# Redesigning a minibinder against a bacterial enoyl-CoA hydratase

A single tryptophan sits in a loop at this site on a bacterial enoyl-CoA hydratase, beside strands that mix charged side chains with a histidine and nonpolar ones. A 93-residue minibinder meets this surface with two helices. All structures and outcomes here are computed predictions, with no experimental check.

Target sequence: MPTTVEDVDGLHGLLGHQLQCSEWFDITQDRVNTFADATDDHQWIHVDVERANTESPYGGPIAHGYLTLSLLSAMFLQVLTVRQASMAVNYGLNKVRFPAPVPVGSKVRLSAELITVEDIAGGIQIVVRAIVHCTAVDKPVCVAEPVFRFYR

Starting binder: SNRDELRELRRRIQRRKQRVVRILFRLYREYEEIDEAEDELEENMDEDDPEARRLKRALEKKEKEVRRKIRRANRLYDALDAMEKEVERRMRQ

Predicted starting complex, target first:
């Protein structure tokens, strides 16, 4: 159940607030294989299940770090809704780290906090501190500061 | 009315969930500080130095404590989320 603001100006009221988490997203082998195909990254630790199970230091296949990062937009749609925005843009990222791997078969979830809210021409820019949790690991699997823009 | 009571219960659960997320952010900052301290120790001190070994063990102990707290906070969030979904289900009947 996303936090909802009626228009872009409502974002100012969320500065410094922690939002409810997204739902859990499944990190299946099919999803990882699809990402591998889309990005031409078929390294064996992601897609060669038998080899990863026997030879990987991770004990099995793991998701690409960038797959986890790429899910942020989908997870964020479950976290924040701006009802009267004409457009929302992935403007950038200030910082990204991948402190732990994401095992295939686990689930990931976003927690988010608005750390800046700034007026821009025609809209508002926010910076979010994003922390991605994983069911298989007791520490973050992705920590990022995505920059989103919402236009009137 | 029963519906008013359910709405108030949902709001209380939502506030508790937000509080747990705030705790998670604090714990993740603490985790990052420990990780940075470990990196600096490895870059600036000899692994065979007894003081470096003592500091490394202290950081590892603190990391385990923070990870336990992260696990507990995530379980609490999941429990609160399940409670909220049950309240929402009752509100729809």
């Amino acid at each position: 159940m996303p936090t909802t603001v009626e228009d872009v100006d409502g974002l100012h009221g969320l500065l410094g607030h922690q939002l409810q988490c997204s739902e859990w997203f499944d990190i299946t082998q099919d999803r990882v294989n699809t990402f591998a195909d889309a990005t031409d990254d078929h390294q064996w630790i992601h897609v060669d299940v038998e080899r990863a199970n026997t030879e990987s230091p991770y004990g099995g296949p793991i998701a690409h770090g960038y797959l986890t990062l790429s899910l942020l937009s989908a997870m964020f749609l479950q976290v924040l809704t701006v009802r009267q925005a004409s457009m929302a843009v992935n403007y950038g990222l200030n910082k990204v780290r991948f402190p732990a791997p994401v095992p295939v078969g686990s689930k990931v979830r976003l927690s988010a906090e608005l750390i800046t809210v700034e007026d821009i021409a025609g809209g508002i820019q926010i910076v979010v501190r994003a922390i991605v949790h994983c069911t298989a690991v007791d520490k973050p699997v992705c920590v990022a500061e995505p920059v989103f823009r919402f236009y009137r | 009315s029963n519906r008013d009571e359910l709405r108030e219960l949902r709001r209380r659960i939502q506030r508790r969930k937000q509080r747990v997320v705030r705790i998670l952010f604090r714990l993740y900052r603490e985790y990052e500080e420990i990780d940075e301290a470990e990196d600096e120790l490895e870059e600036n001190m000899d692994e065979d130095d007894p003081e470096a070994r003592r500091l490394k063990r202290a950081l590892e102990k603190k990391e385990k404590e923070v990870r336990r707290k992260i696990r507990r906070a995530n379980r609490l969030y999941d429990a609160l989320d399940a409670m909220e979904k049950e309240v929402e289900r009752r509100m729809r009947q």

At the start, the binder's first helix lays Phe25 and Tyr28 against the target's strands. Its second sets Tyr77 against target Cys21 and Arg109, while binder Asp78 hydrogen-bonds to the tryptophan, Trp24. Every replacement is in the binder, and each variant is compared with the working design, the best so far.

## Arg67Phe

What happens when Arg67Phe puts a ring on the second helix? The calculation favors it, and it enters the working design. The arginine only grazed target Asp138, whereas phenylalanine packs against both Asp138 and Lys139, probably giving this loop a broader surface to rest on. Binder Tyr31 trades its hydrogen bond to target Lys139 for packing on Pro140.

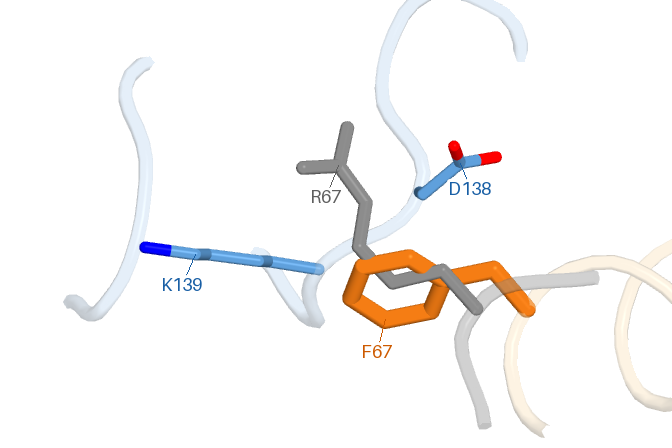
Arg67Phe beside target Asp138 and Lys139, with the old side chain gray, the new one orange and target residues blue. These views use one predicted model apiece and draw its polar contacts as dashes; some don't hold up in repeat predictions, and the text doesn't count them.

## Phe25Trp, Glu38Gln, Phe67Ala and Glu88Arg

How do Phe25Trp, Glu38Gln, Phe67Ala and Glu88Arg fare together? They bring a predicted loss. Trp25 keeps the phenylalanine's partners, position 38 stays clear of the target, and Arg88 packs on target Met1. Ala67 still touches target Asp138 but no longer packs on Lys139. Losing that ring may be the cost, though this variant cannot isolate it.

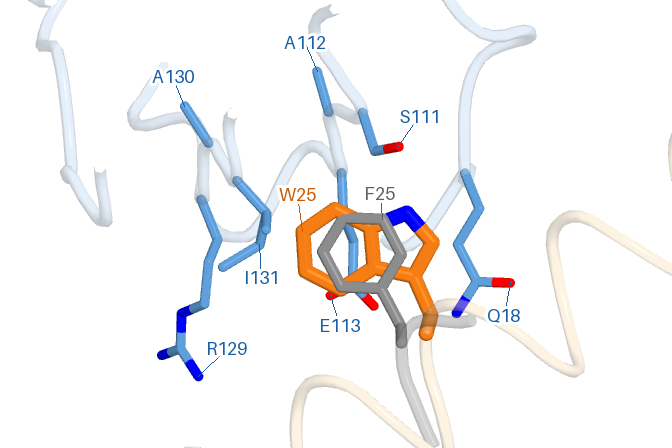
Phe25Trp among target Gln18, Ser111, Glu113, Arg129 and Ile131.

## Tyr31Met, Glu32Asp, Tyr77Phe and Glu88Phe

What comes of combining Tyr31Met, Glu32Asp, Tyr77Phe and Glu88Phe? The calculation strongly disfavors the set. Phe77 still packs on target Cys21 and Arg109 but lacks the hydroxyl that bonded to the Cys21 backbone. Met31 keeps target Pro140 and loses Lys139, Asp32 gains a salt bridge to target Arg129, and Phe88 finds no lasting partner. Either lost tyrosine could contribute.

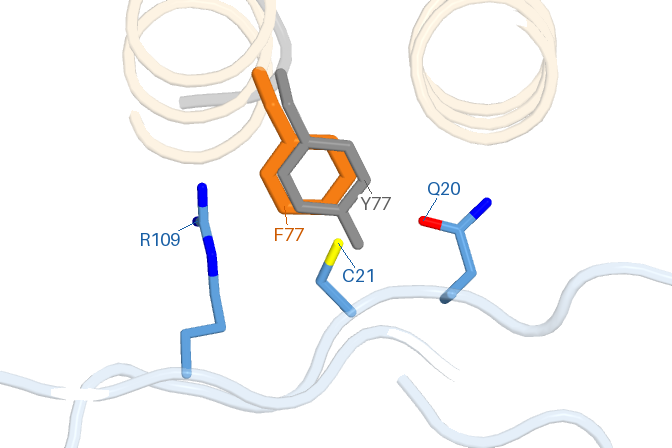
Tyr77Phe near target Gln20, Cys21 and Arg109.

## Tyr77Glu

How does Tyr77Glu, on the second helix, do alone? The predicted loss is large, and the binder can no longer be placed with confidence. Tyrosine offered a ring to target Cys21 and Arg109 and a hydrogen-bond donor to the Cys21 backbone. Glutamate supplies neither, which probably outweighs any attraction to the arginine.

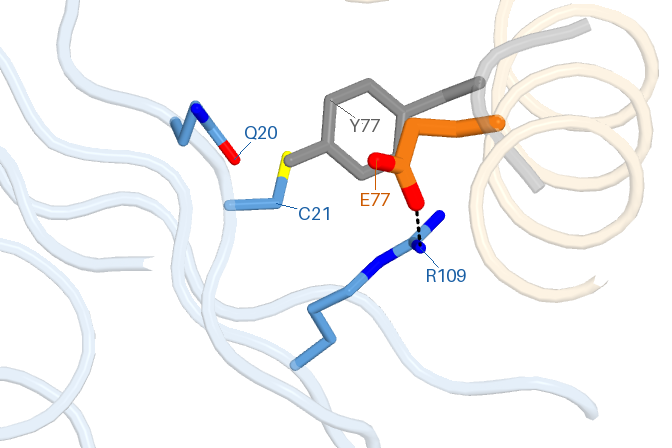
Tyr77Glu with target Gln20, Cys21 and Arg109.

## Arg22Met, Tyr28Met, Glu63Ile and Phe67His

Where do Arg22Met, Tyr28Met, Glu63Ile and Phe67His leave the design? They are disfavored by the calculation. Met28 retains packing on target Ile131 and Pro140 but loses both the packing and the hydrogen bond that tyrosine made with His133. Met22 and His67 keep their predecessors' partners, and position 63 stays off the target. The contacts point toward position 28 without proving it responsible.

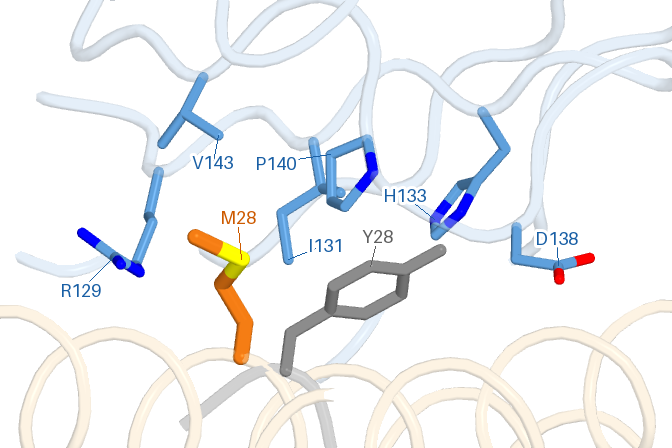
Tyr28Met near target Ile131, His133 and Pro140.

## Gln14Arg

Does Gln14Arg, early in the first helix, matter? The prediction is essentially unchanged, so glutamine stays. Both side chains merely brush target Met1 and Gln20, suggesting that this position is too peripheral for the added charge to count.

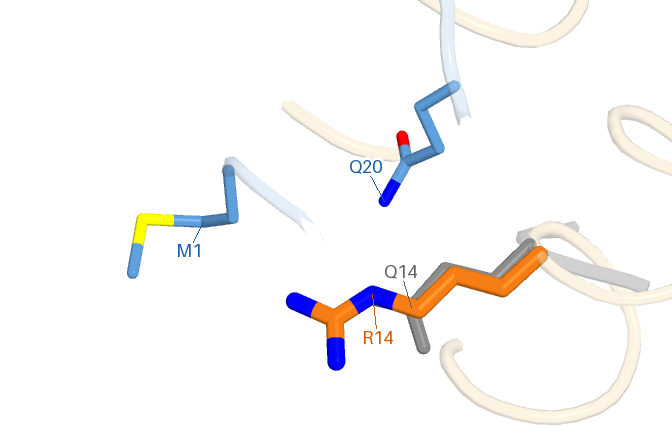
Gln14Arg beside target Met1 and Gln20.

## Val21Asn

What does Val21Asn do on the first helix? It causes a large predicted loss. Valine packed on target Gln18, while asparagine instead hydrogen-bonds to target Ser111 and the Leu19 backbone. Binder Arg29 also ends up near the like charge of target Arg129. The new bonds may not repay the lost packing and the cost of stripping water from a polar amide.

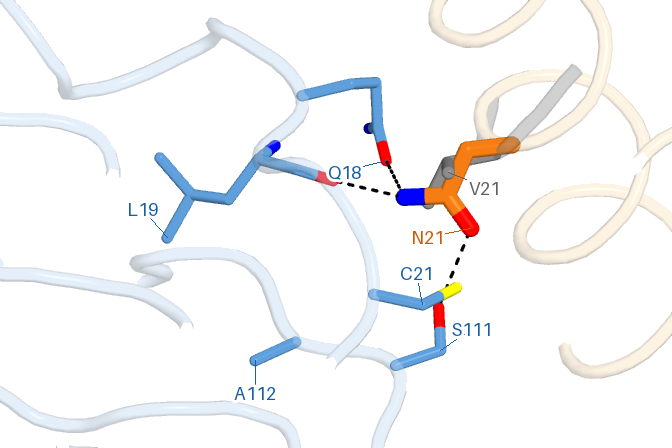
Val21Asn among target Gln18, Leu19 and Ser111.

## Arg10Glu, Phe67Ala, Lys85Pro and Glu88Ser

What follows from Arg10Glu, Phe67Ala, Lys85Pro and Glu88Ser? Together they are heavily disfavored by the calculation. Ala67 gives up packing on target Lys139, and Pro85 loses the lysine's salt bridge to target Glu23. Positions 10 and 88 lose their faint contact with target Met1. Proline may also distort the second helix, so several causes are plausible.

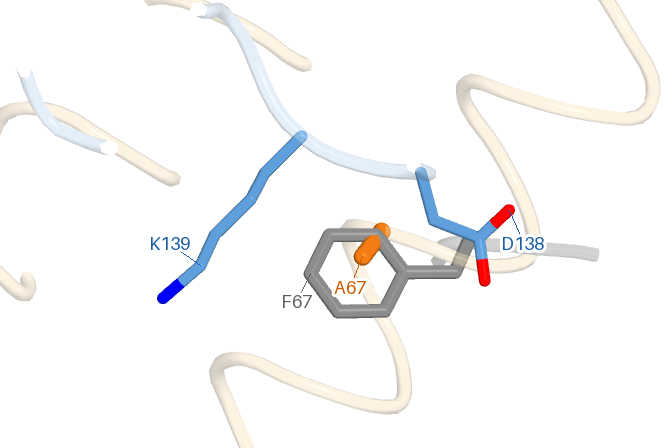
Phe67Ala beside target Asp138 and Lys139.

## Arg71Asn

What is the effect of Arg71Asn on the second helix? There is no clear predicted gain or loss, and arginine is kept. Its salt bridge with target Asp138 becomes a hydrogen bond from asparagine, so a neutral polar partner appears to serve about as well.

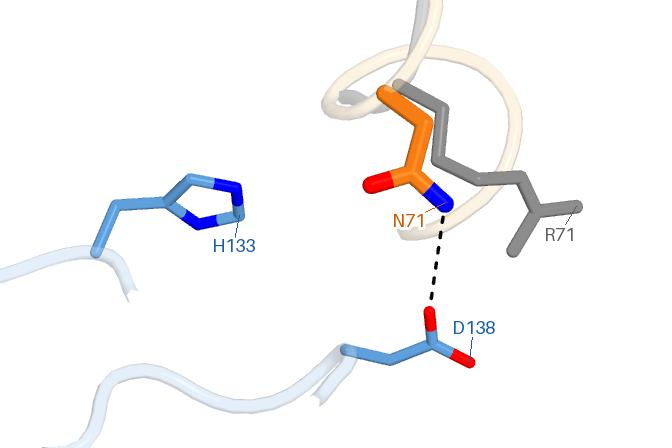
Arg71Asn near target His133 and Asp138.

## Arg22Ala, Tyr28Asn, Tyr77Arg and Glu84Leu

How does the calculation treat Arg22Ala, Tyr28Asn, Tyr77Arg and Glu84Leu? It strongly disfavors them and gives no reliable binding arrangement. Previously, Arg22 packed on target Gln18, Glu84 grazed target Met1 and Gln20, and the tyrosines supplied packing and hydrogen bonds around target His133 and Cys21. Removing both rings, and putting a positive charge where target Arg109 was a neighbor, could explain the result.

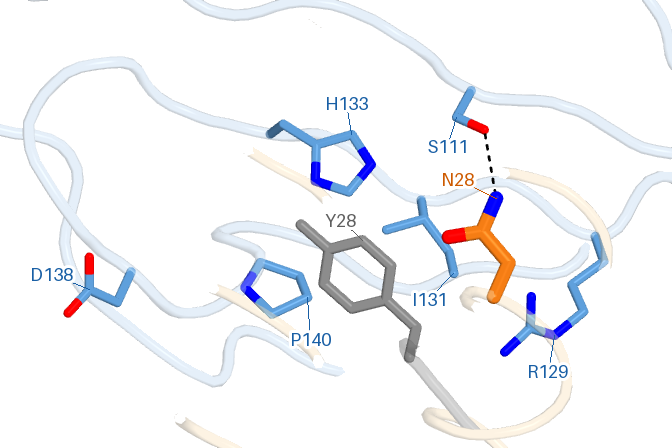
Tyr28Asn with target Ile131, His133 and Pro140.

## Phe25Trp

What does Phe25Trp do by itself? It yields a predicted gain and joins the working design. Like phenylalanine, tryptophan packs on target Gln18, Ser111, Ala112, Glu113, Arg129 and Ile131, and its larger ring probably covers this patch more fully. The gain comes even though binder Tyr28 loses its hydrogen bond to target His133 and its packing on Pro140. The earlier loss with Trp25 therefore likely arose from the accompanying replacements.

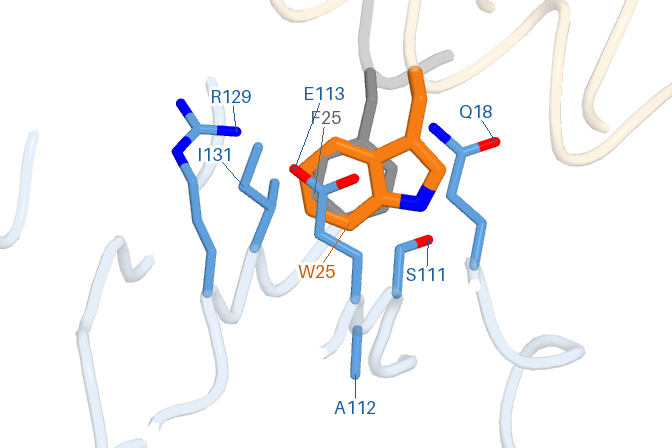
Phe25Trp against target Gln18, Ser111, Ala112, Glu113, Arg129 and Ile131.

## Val21Glu

How does the first helix take Val21Glu? The result is a large predicted loss, with no dependable placement of the binder. A charged side chain replaces the valine that packed on target Gln18. As with asparagine, the likely difficulty is a polar group in a spot suited to compact, nonpolar packing.

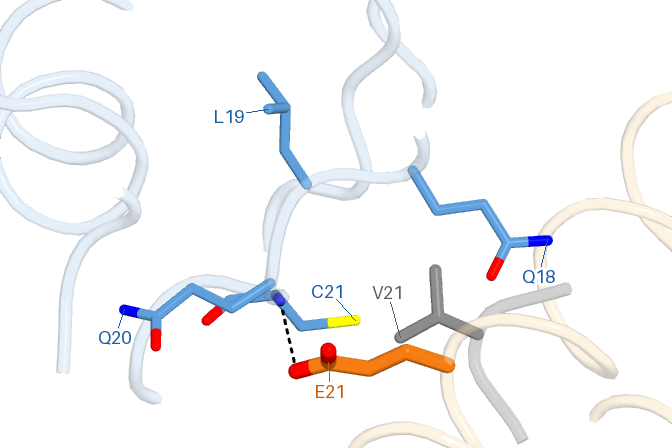
Val21Glu near target Gln18, Leu19, Gln20 and Cys21.

## Asn74Ser

What changes with Asn74Ser on the second helix? The calculation is indifferent, and asparagine remains. In the working design it hydrogen-bonds to target Arg109 and His133, and serine keeps only the Arg109 bond. Binder Tyr28 gains hydrogen bonds to target Ser111 and His133, which may compensate.

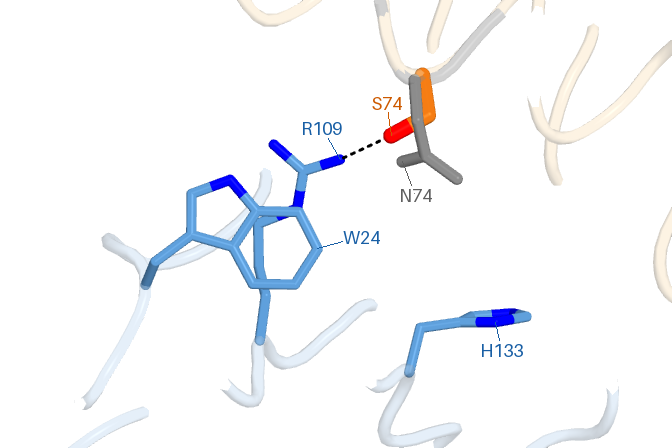
Asn74Ser among target Trp24, Arg109 and His133.

## Glu88Arg

Does Glu88Arg, a charge reversal late in the second helix, shift the prediction? It comes out about level and is not carried forward. Arginine packs on target Met1, which glutamate hardly reached, but contact with this chain end seems to be worth little.

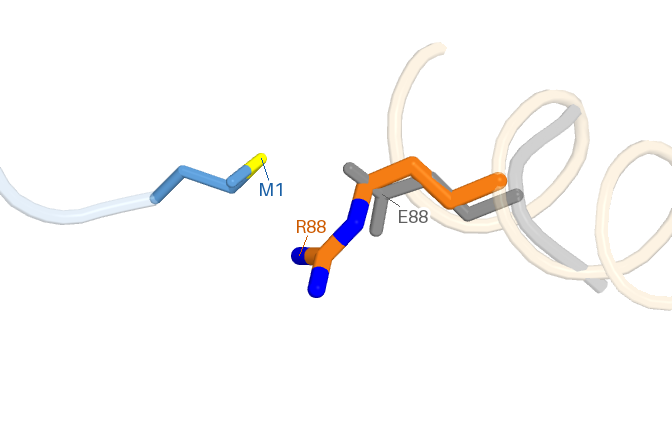
Glu88Arg beside target Met1.

## Val21Thr, Trp25Ile, Ile70Glu and Tyr77His

What do Val21Thr, Trp25Ile, Ile70Glu and Tyr77His produce together? The predicted loss is large, and the binder's position becomes uncertain. The set makes the valine against target Gln18 more polar, removes the broad ring from the target's strands and shortens the side chain that reached target Cys21. It also adds a charge where Ile70 skimmed target His133. No single replacement can be blamed.

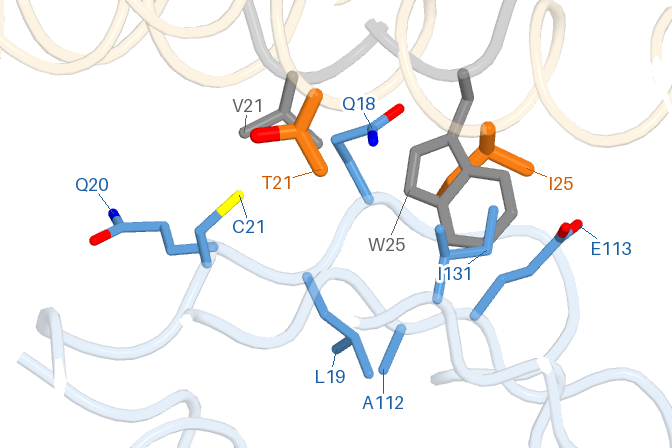
Trp25Ile and Val21Thr near target Gln18, Ala112, Glu113 and Ile131.

## Trp25His

How does Trp25His compare with the working design? The calculation disfavors it. Histidine adds a hydrogen bond to target Ser111 and still packs on Ser111, Ala112, Arg129 and Ile131, but loses Gln18 and Glu113. Binder Arg29 also loses a salt bridge to target Glu113. Taken with the phenylalanine result, this suggests that ring area matters more here than an extra polar bond.

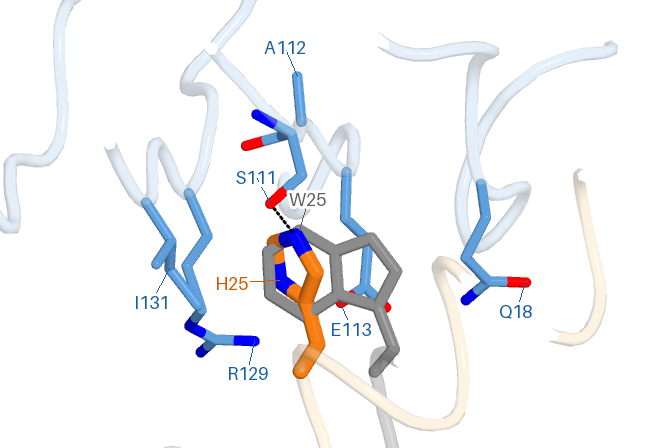
Trp25His among target Gln18, Ser111, Glu113 and Ile131.

## Asn74Gln

What does the longer amide of Asn74Gln change? The prediction holds steady, so the working design keeps asparagine. Glutamine preserves the hydrogen bond to target Arg109 and packs on His133 instead of bonding to it, apparently an even exchange.

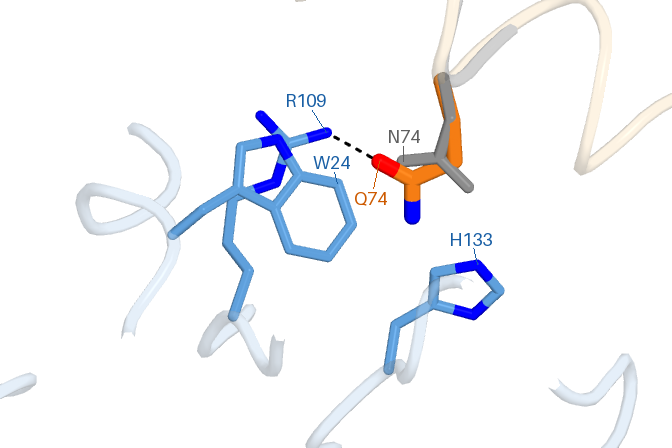
Asn74Gln with target Trp24, Arg109 and His133.

## Tyr31Trp, Glu32Leu, Glu38Gln and Asn74His

How do Tyr31Trp, Glu32Leu, Glu38Gln and Asn74His work out? The calculation favors them, and all enter the working design. Trp31 keeps target Pro140 and exchanges Lys139 for Pro99 and Val143, nonpolar partners that suit a large ring. His74 retains the hydrogen bond to target Arg109 and packs on Arg109 and His133, though its bond to His133 is gone.

Leu32 lightly touches target Arg97, Ile131 and Val143, where glutamate grazed only Ile131, and Gln38 stays off the target. Binder Asp35 gains a salt bridge to target Arg97. Better packing is a plausible reason for the gain, but the credit belongs to the set.

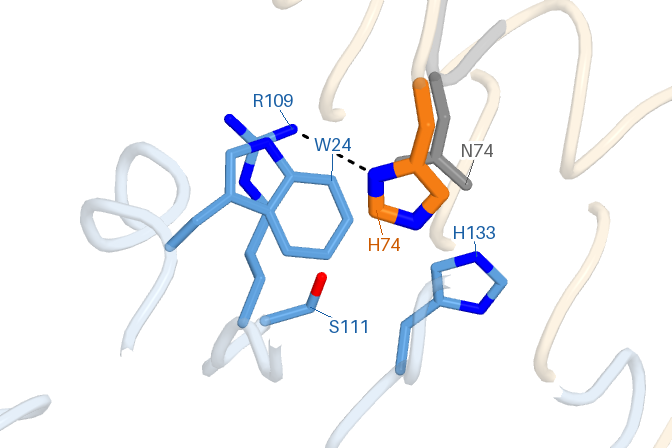
Asn74His among target Trp24, Arg109, Ser111 and His133.

## The resulting design

The best design overall carries Phe25Trp, Tyr31Trp, Glu32Leu, Glu38Gln, Arg67Phe and Asn74His. The calculation favors it by a wide margin over the start, and its predicted interface is confident.

Final binder: SNRDELRELRRRIQRRKQRVVRILWRLYREWLEIDEAQDELEENMDEDDPEARRLKRALEKKEKEVFRKIRRAHRLYDALDAMEKEVERRMRQ

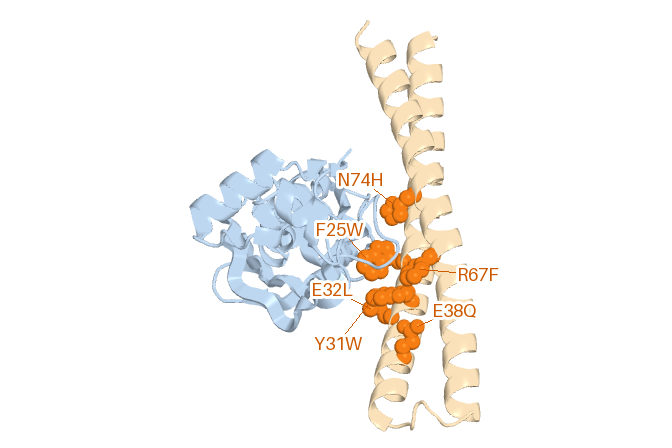
The final complex, with the target pale blue, the binder pale orange and side chains that differ from the start as orange spheres.

## What this target wants from a binder

On the binder's first helix, the predictions favor a compact, nonpolar valine at 21 against target Gln18 and a broad ring, best of all tryptophan among those tried, at 25 across the strands. Tyr28 on target Ile131 and Trp31 on target Pro99, Pro140 and Val143 extend the packing, though both were only changed in combinations.

On the second helix, they favor phenylalanine at 67 against target Asp138 and Lys139, and tyrosine at 77, with its ring on target Cys21 and Arg109 and its hydroxyl at the Cys21 backbone. Position 74 accepts several polar side chains that bond to target Arg109, and position 71 accepts arginine or asparagine opposite target Asp138. Binder Arg29, Asp35, Asp78 and Lys85 add modelled salt bridges to target Glu113, Arg97, Arg109 and Glu23, respectively. The replacements tried alone at 14 and 88 make little difference.

The predictions argue against polar or charged side chains at 21, a smaller ring at 25 and giving up the tyrosine at 77. Less certainly, they discourage removing the rings at 28 and 67 or putting proline in the second helix. Overall, they favor close nonpolar and aromatic packing, with hydrogen bonds added where they do not displace it.